Our target was the sulfur carrier protein ThiS from a Nitrososphaeria archaeon: MTKVRTKYLAAMREFTEKPGEEIELPENATITTYIEEILKRYPEAKKYLLSNDGKLRDGINVAVNGDVVPRSRYEQTLLRDGDEVVIIPPIAGG

We started from this 65-residue minibinder: QPPGNAPLSPDEYEVAYLILKYYGAALRRGDHDSPETRELRAQAERLRREYGAAFREIMRELAAR

The predicted pose of the binder on its target:
Amino acid sequence: MTKVRTKYLAAMREFTEKPGEEIELPENATITTYIEEILKRYPEAKKYLLSNDGKLRDGINVAVNGDVVPRSRYEQTLLRDGDEVVIIPPIAGG
Amino acid sequence: QPPGNAPLSPDEYEVAYLILKYYGAALRRGDHDSPETRELRAQAERLRREYGAAFREIMRELAAR
Repeated sequence: MTKVRTKYLAAMREFTEKPGEEIELPENATITTYIEEILKRYPEAKKYLLSNDGKLRDGINVAVNGDVVPRSRYEQTLLRDGDEVVIIPPIAGG
Repeated sequence: QPPGNAPLSPDEYEVAYLILKYYGAALRRGDHDSPETRELRAQAERLRREYGAAFREIMRELAAR
């Protein structure tokens, strides 16, 4: 099992009712694995995070240890024990 | 949208801080044109335009690191 730390920002903090948590993932987990686990735990975040075609909405990014990861690499980016993963939404406004 | 100096909530301020931090990091790596950097740039430009006081404060905090 790989444990990652996640931080919840903006609406994600409301959906989860917490500022963050540790998440256990299977070995060889990727960013895609992380997103799937978040949606399993908090299905109400689906419309916030995903567009109707099931892709991550434009303007939402994922950072690992302070580095934004390209969406094209989500399936290849392995997460390690102790990594910090943050979903970064766009600024709400208008 | 009117140009403005709208306040950011504490949650929004934290998001804005990370957007500007990660945009700066991308530019320092020489990444000016990836889709991800373009998204960060659009948000940074929006912050400067609509939330100018918060934008300037965040830029000062990032420079003081």

The site ran across the target's strands and loops to its C-terminal tail. Binder helix 1 lay against target Leu9, Val68, Ile88 and Ile91, with salt bridges to Lys7, Arg13 and Asp67. Helix 2 reached target Arg71 and hydrogen-bonded to the tail's backbone.

Every structure and binding effect here is a computed prediction, presumably a reasonable guess, and none was measured.

## Candidate 1: Y22L

Y22L, on helix 1, left predicted binding about the same. Leucine kept the tyrosine's contacts with target Gly66, Val68 and Ile88 but lost Ala63, so the ring seemed dispensable. The starting design remained our baseline, the best design so far.

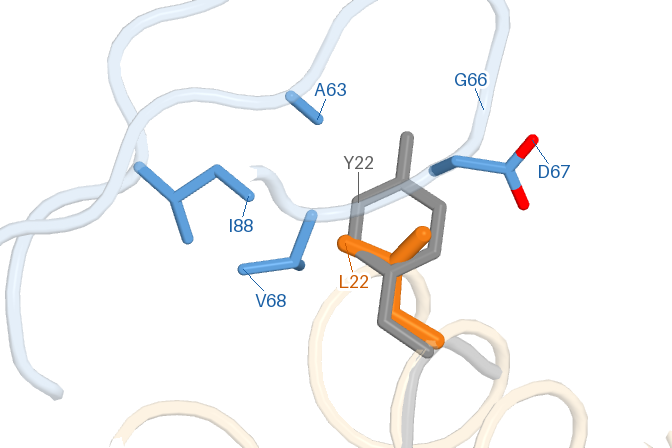
Y22L is shown with the old side chain gray, the new one orange, and target residues, including Ala63, Val68 and Ile88, blue. Here and below, any dashes link polar atoms that lie close in one sampled model; the text follows the consensus of the predictions, so the two can differ.

## Candidate 2: Y22V, R46I, E50N

Together, Y22V, R46I and E50N were computed to be favorable and became the baseline. Valine still met target Gly66, Val68 and Ile88. On helix 2, Ile46 gave up arginine's hydrogen bonds to the target's Ile91 and Gly93 backbone, merely grazing Ile91, while position 50 made no lasting contact either way. This comparison could not apportion the credit.

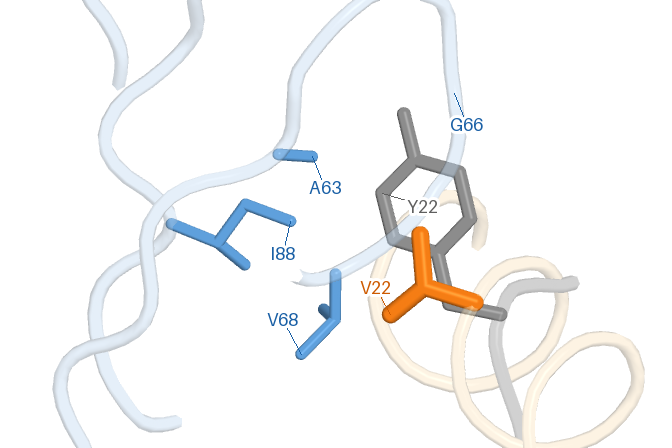
Y22V is shown beside target Ala63, Gly66, Val68 and Ile88.

## Candidate 3: R29K

With R29K on helix 1, the design was predicted to bind more tightly, and lysine was carried forward. Both side chains formed a salt bridge with target Asp67, and binder Val22 lost touch with target Val68, so the contacts did not explain the gain.

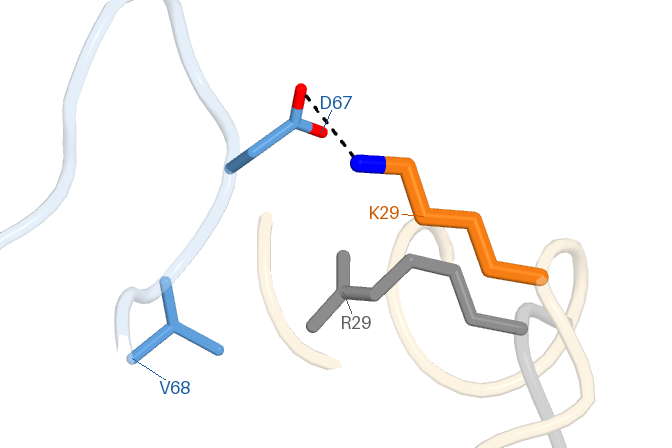
R29K appears with target Asp67 and Val68.

## Candidate 4: Q43R

Q43R, on helix 2, was computed to be strongly unfavorable. Glutamine had rested on target Pro90 and hydrogen-bonded to the Ile91 backbone. With arginine, the binder could not be placed reliably, perhaps because the long, charged side chain crowded the tail.

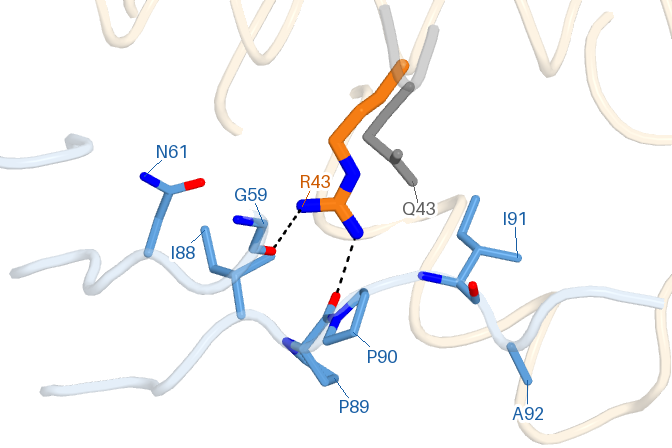
Q43R is shown among target Gly59, Asn61 and Ile88 through Ala92.

## Candidate 5: E14P

E14P, on helix 1, gave a design predicted to bind more weakly. Glutamate's salt bridges to target Lys7 and Arg13 vanished, as did binder Asp11's bridge to Arg13, and proline only brushed target Leu9. The lost charge was a likely cause.

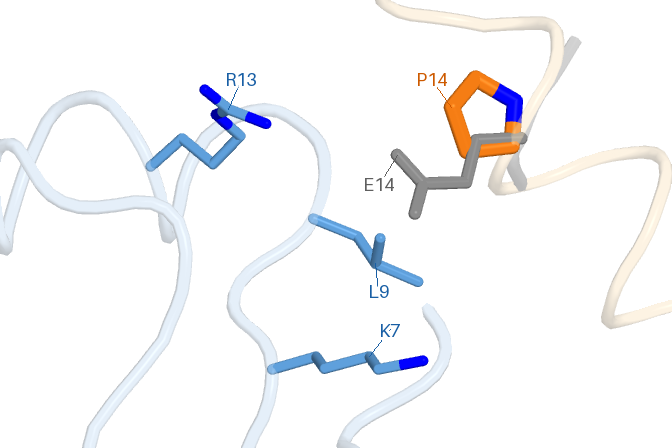
E14P appears with target Lys7, Leu9 and Arg13.

## Candidate 6: A16Q

The A16Q candidate was predicted to bind much more weakly. This helix 1 alanine had scarcely reached target Ile91, and glutamine left no trustworthy model of the complex. There may have been no room for a larger residue.

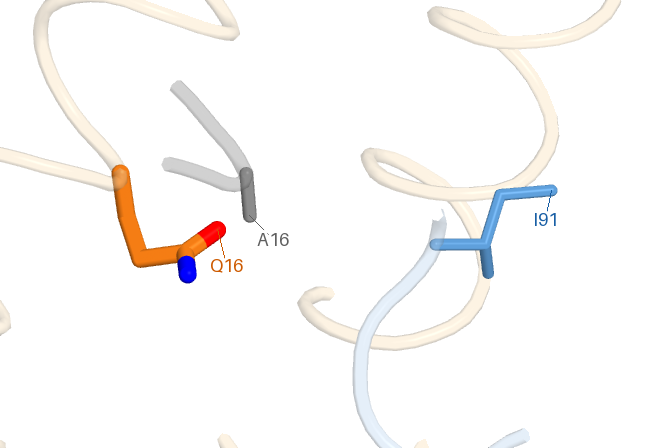
A16Q is shown near target Ile91.

## Candidate 7: E14T

E14T was computed to be highly unfavorable. Like proline, threonine lost the bridges to target Lys7 and Arg13 and most of the packing on Leu9. That suggested a need for negative charge, beyond any harm proline might do to a helix.

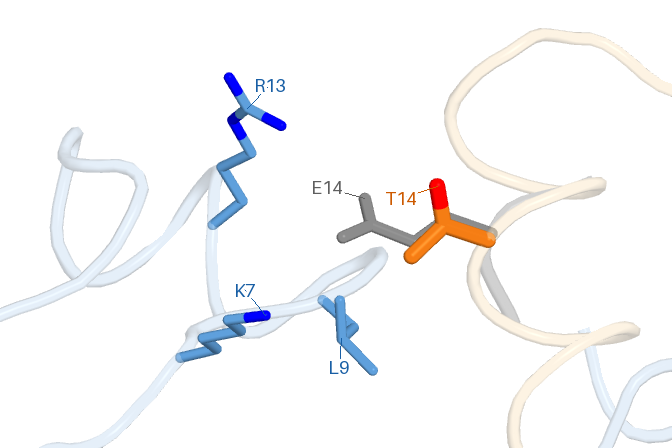
E14T is drawn with target Lys7, Leu9 and Arg13.

## Candidate 8: V22Y

With the reversal V22Y, the design was predicted to bind far more weakly. Tyrosine added target Ala63 and Val68 to valine's contacts, but binder Glu36 lost its salt bridge to target Arg71. Perhaps the ring's bulk shifted helix 2. Tested alone, valine was clearly preferred in this baseline despite touching less.

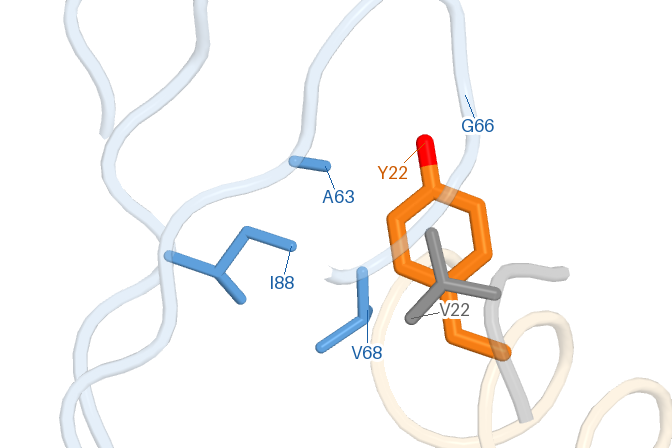
V22Y appears beside target Ala63, Gly66, Val68 and Ile88.

## Candidate 9: L18V

L18V, on helix 1, was computed to be strongly favorable and entered the baseline. Valine kept target Ile88 and traded Val86 for Leu9, while binder Val22 regained target Val68. The shorter side chain plausibly let the helix settle better on this hydrophobic surface.

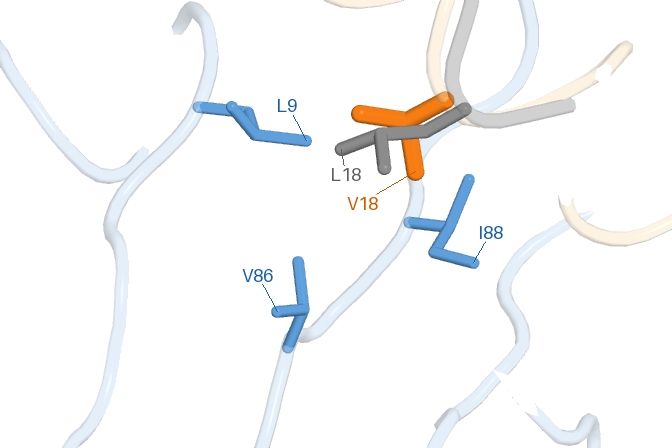
L18V is shown with target Leu9, Val86 and Ile88.

## Candidate 10: Q43L

The Q43L design was predicted to bind much more weakly, and its position on the target became uncertain. Leucine's side chain could not supply glutamine's hydrogen bond to the target's Ile91 backbone, which may have left a polar group without a partner.

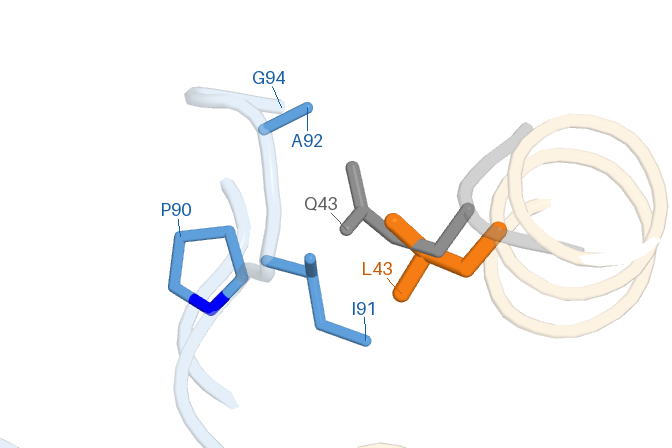
Q43L appears with target Pro90, Ile91, Ala92 and Gly94.

## Candidate 11: D11A

D11A, on helix 1, was computed to be roughly neutral. Alanine lost the salt bridge to target Arg13, possibly at little cost because binder Glu14 also paired with that arginine. The baseline kept aspartate.

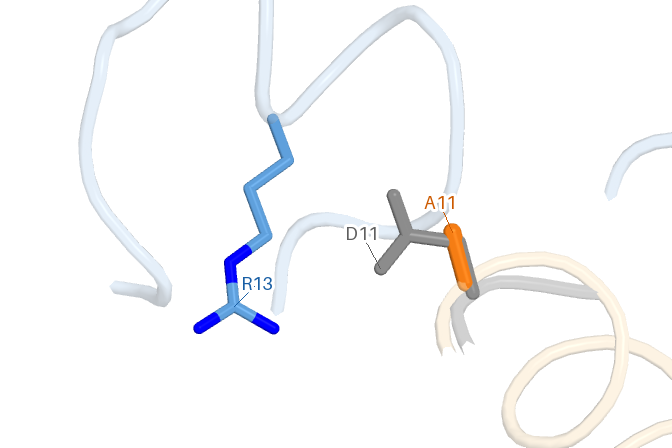
D11A is shown beside target Arg13.

## Candidate 12: E14D

Predicted binding hardly changed with E14D, and glutamate stayed. Aspartate lost target Lys7 and Leu9 but held the bridge to Arg13. Set beside proline and threonine, this suggested that pairing with Arg13 was the position's main job.

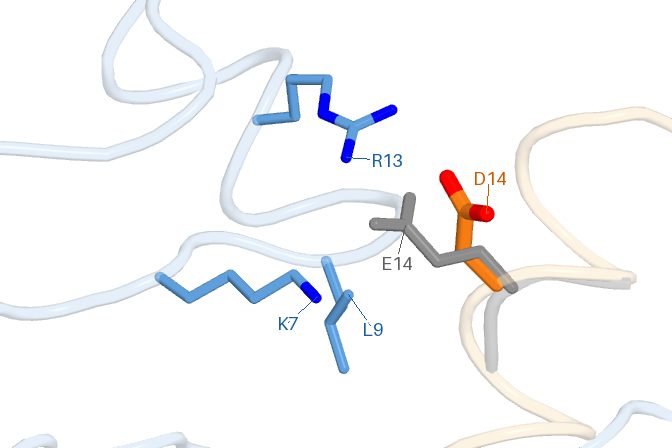
E14D appears with target Lys7, Leu9 and Arg13.

## Candidate 13: L40F

The helix 2 mutation L40F was computed to be unfavorable. Phenylalanine kept leucine's contact with target Val68 and added Asn61. Meanwhile, binder Val22 lost target Gly66 and binder Asp11 met target Ala10, hinting that the ring had nudged helix 1.

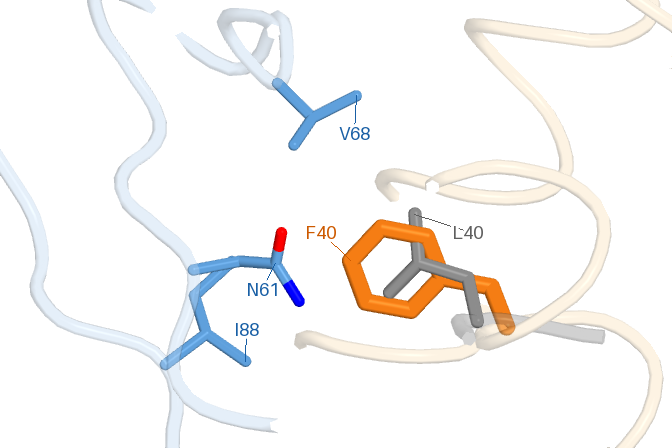
L40F is drawn with target Asn61, Val68 and Ile88.

## Candidate 14: Q43S

With Q43S, the design was predicted to bind more tightly and became the baseline. Serine kept the hydrogen bond to the target's Ile91 backbone and leaned on Ile91 instead of Pro90. Binder Glu36 gained target Asn61 and binder Glu39 hydrogen-bonded to the target's Gly59 backbone, although binder Val15 lost Ile91. Unlike arginine or leucine, a small polar residue apparently let helix 2 draw closer.

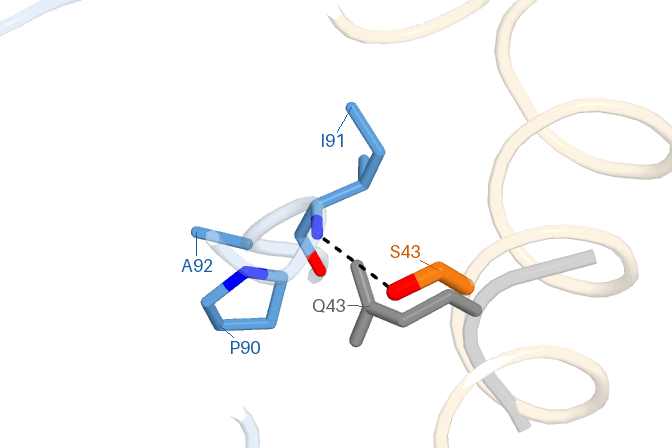
Q43S is shown with target Pro90, Ile91 and Ala92.

## Candidate 15: V22N

V22N was computed to be very unfavorable. Asparagine retained target Val68 and Ile88 but lost Ala63 and Gly66. Its polar amide was probably a poor match for this nonpolar patch.

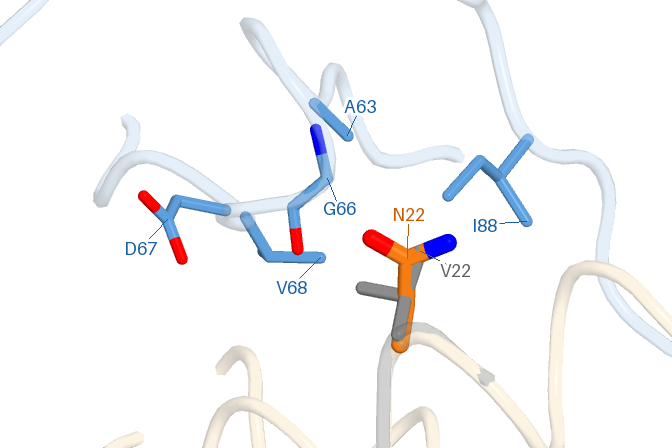
V22N appears among target Ala63, Gly66, Asp67, Val68 and Ile88.

## Candidate 16: D11E, E36A, I46V

The candidate combining D11E, E36A and I46V was predicted to bind more weakly. Position 11 lost its bridge to target Arg13. On helix 2, Ala36 kept only target Val68, giving up Asn61, Pro70, and the salt bridge and backbone hydrogen bond to Arg71. Binder Val46 lost target Ala92. Any of these could have contributed.

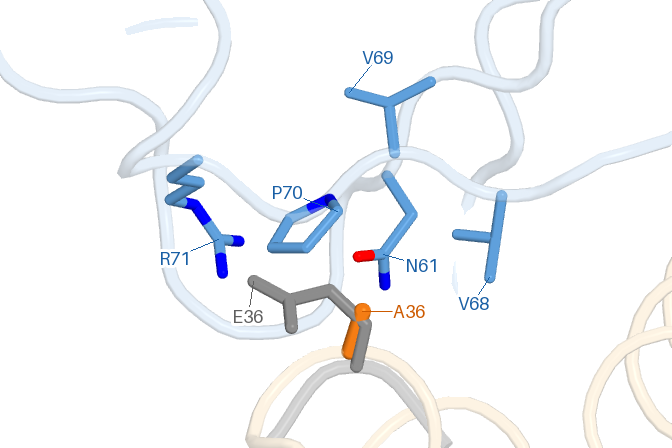
E36A is shown with target Asn61 and Val68 through Arg71.

## Candidate 17: Y23F

Y23F made little difference to predicted binding and was not kept. Neither ring on helix 1 made sustained contact with the target, so the hydroxyl presumably added little.

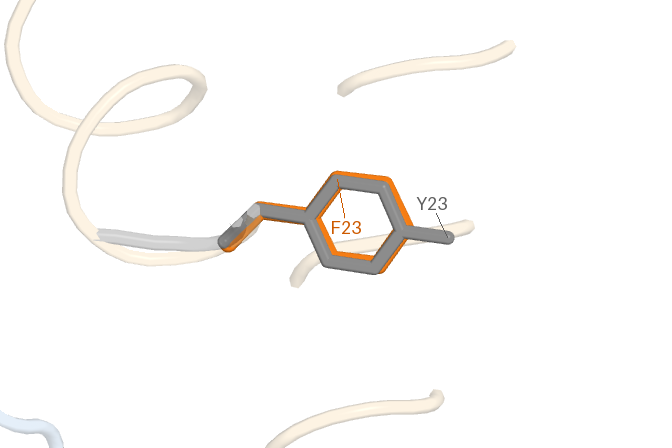
Y23F is shown with no target residue near enough to draw.

## Candidate 18: L47F

L47F, on helix 2, was computed to be unfavorable. Both residues lay against target Ile91, but neighboring binder Ile46 lost target Gly93. The larger ring may have disturbed the tail's fit.

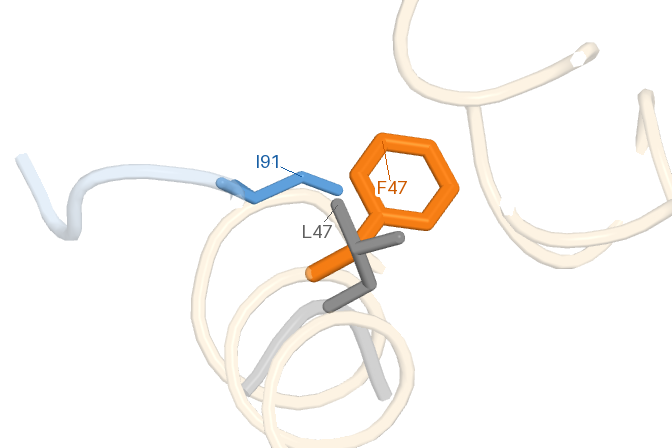
L47F appears beside target Ile91.

## Candidate 19: V18L

With the reversal V18L, the design was predicted to bind more weakly. Leucine again touched target Val86 in place of Leu9. Binder Val15 picked up Leu9, but binder Val22 lost target Ala63, supporting the idea that a shorter residue at position 18 seated the helix better.

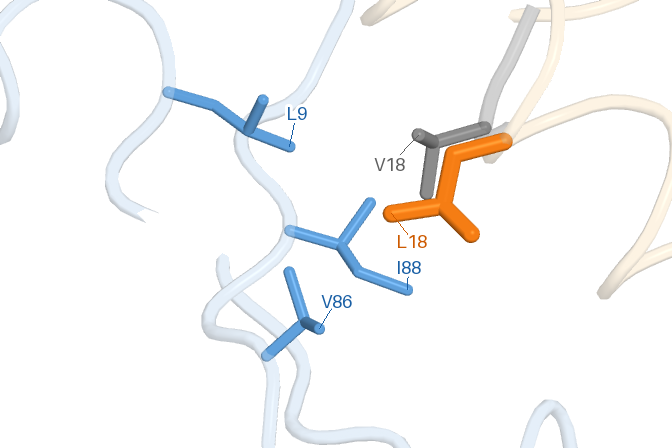
V18L is drawn with target Leu9, Val86 and Ile88.

## What the predictions favored

The best design was candidate 14, predicted to bind far more tightly than the start, with a confidently modelled interface. It carried L18V, Y22V, R29K, Q43S, R46I and E50N: QPPGNAPLSPDEYEVAYVILKVYGAALRKGDHDSPETRELRASAEILRRNYGAAFREIMRELAAR

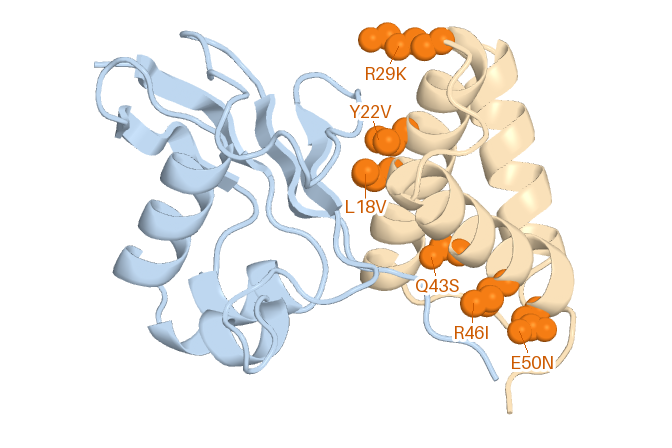
The final complex is shown with the target pale blue, the binder pale orange, and the side chains changed from the start as orange spheres.

So what did ThiS want from a binder? On helix 1, the predictions favored compact hydrophobic residues, with valines at 18 and 22 joining Ile19 over the patch around target Ile88. On helix 2, they favored a small hydrogen-bonding residue, Ser43, at the backbone of target Ile91, with binder Ile46 and Leu47 lying along the tail.

Around this core, the preferred designs matched the target's charges, with an acid at binder position 14 for Arg13 and lysine at 29 for Asp67. Binder Glu36 and Glu39 paired with target Arg71, though neither was tested alone.

The predictions argued against removing the acid at 14, putting asparagine or tyrosine at 22 or arginine or leucine at 43, and adding bulk at 16, 18, 40 or 47. On this surface, a smaller side chain that let its neighbors fit often fared better than a larger one that reached farther.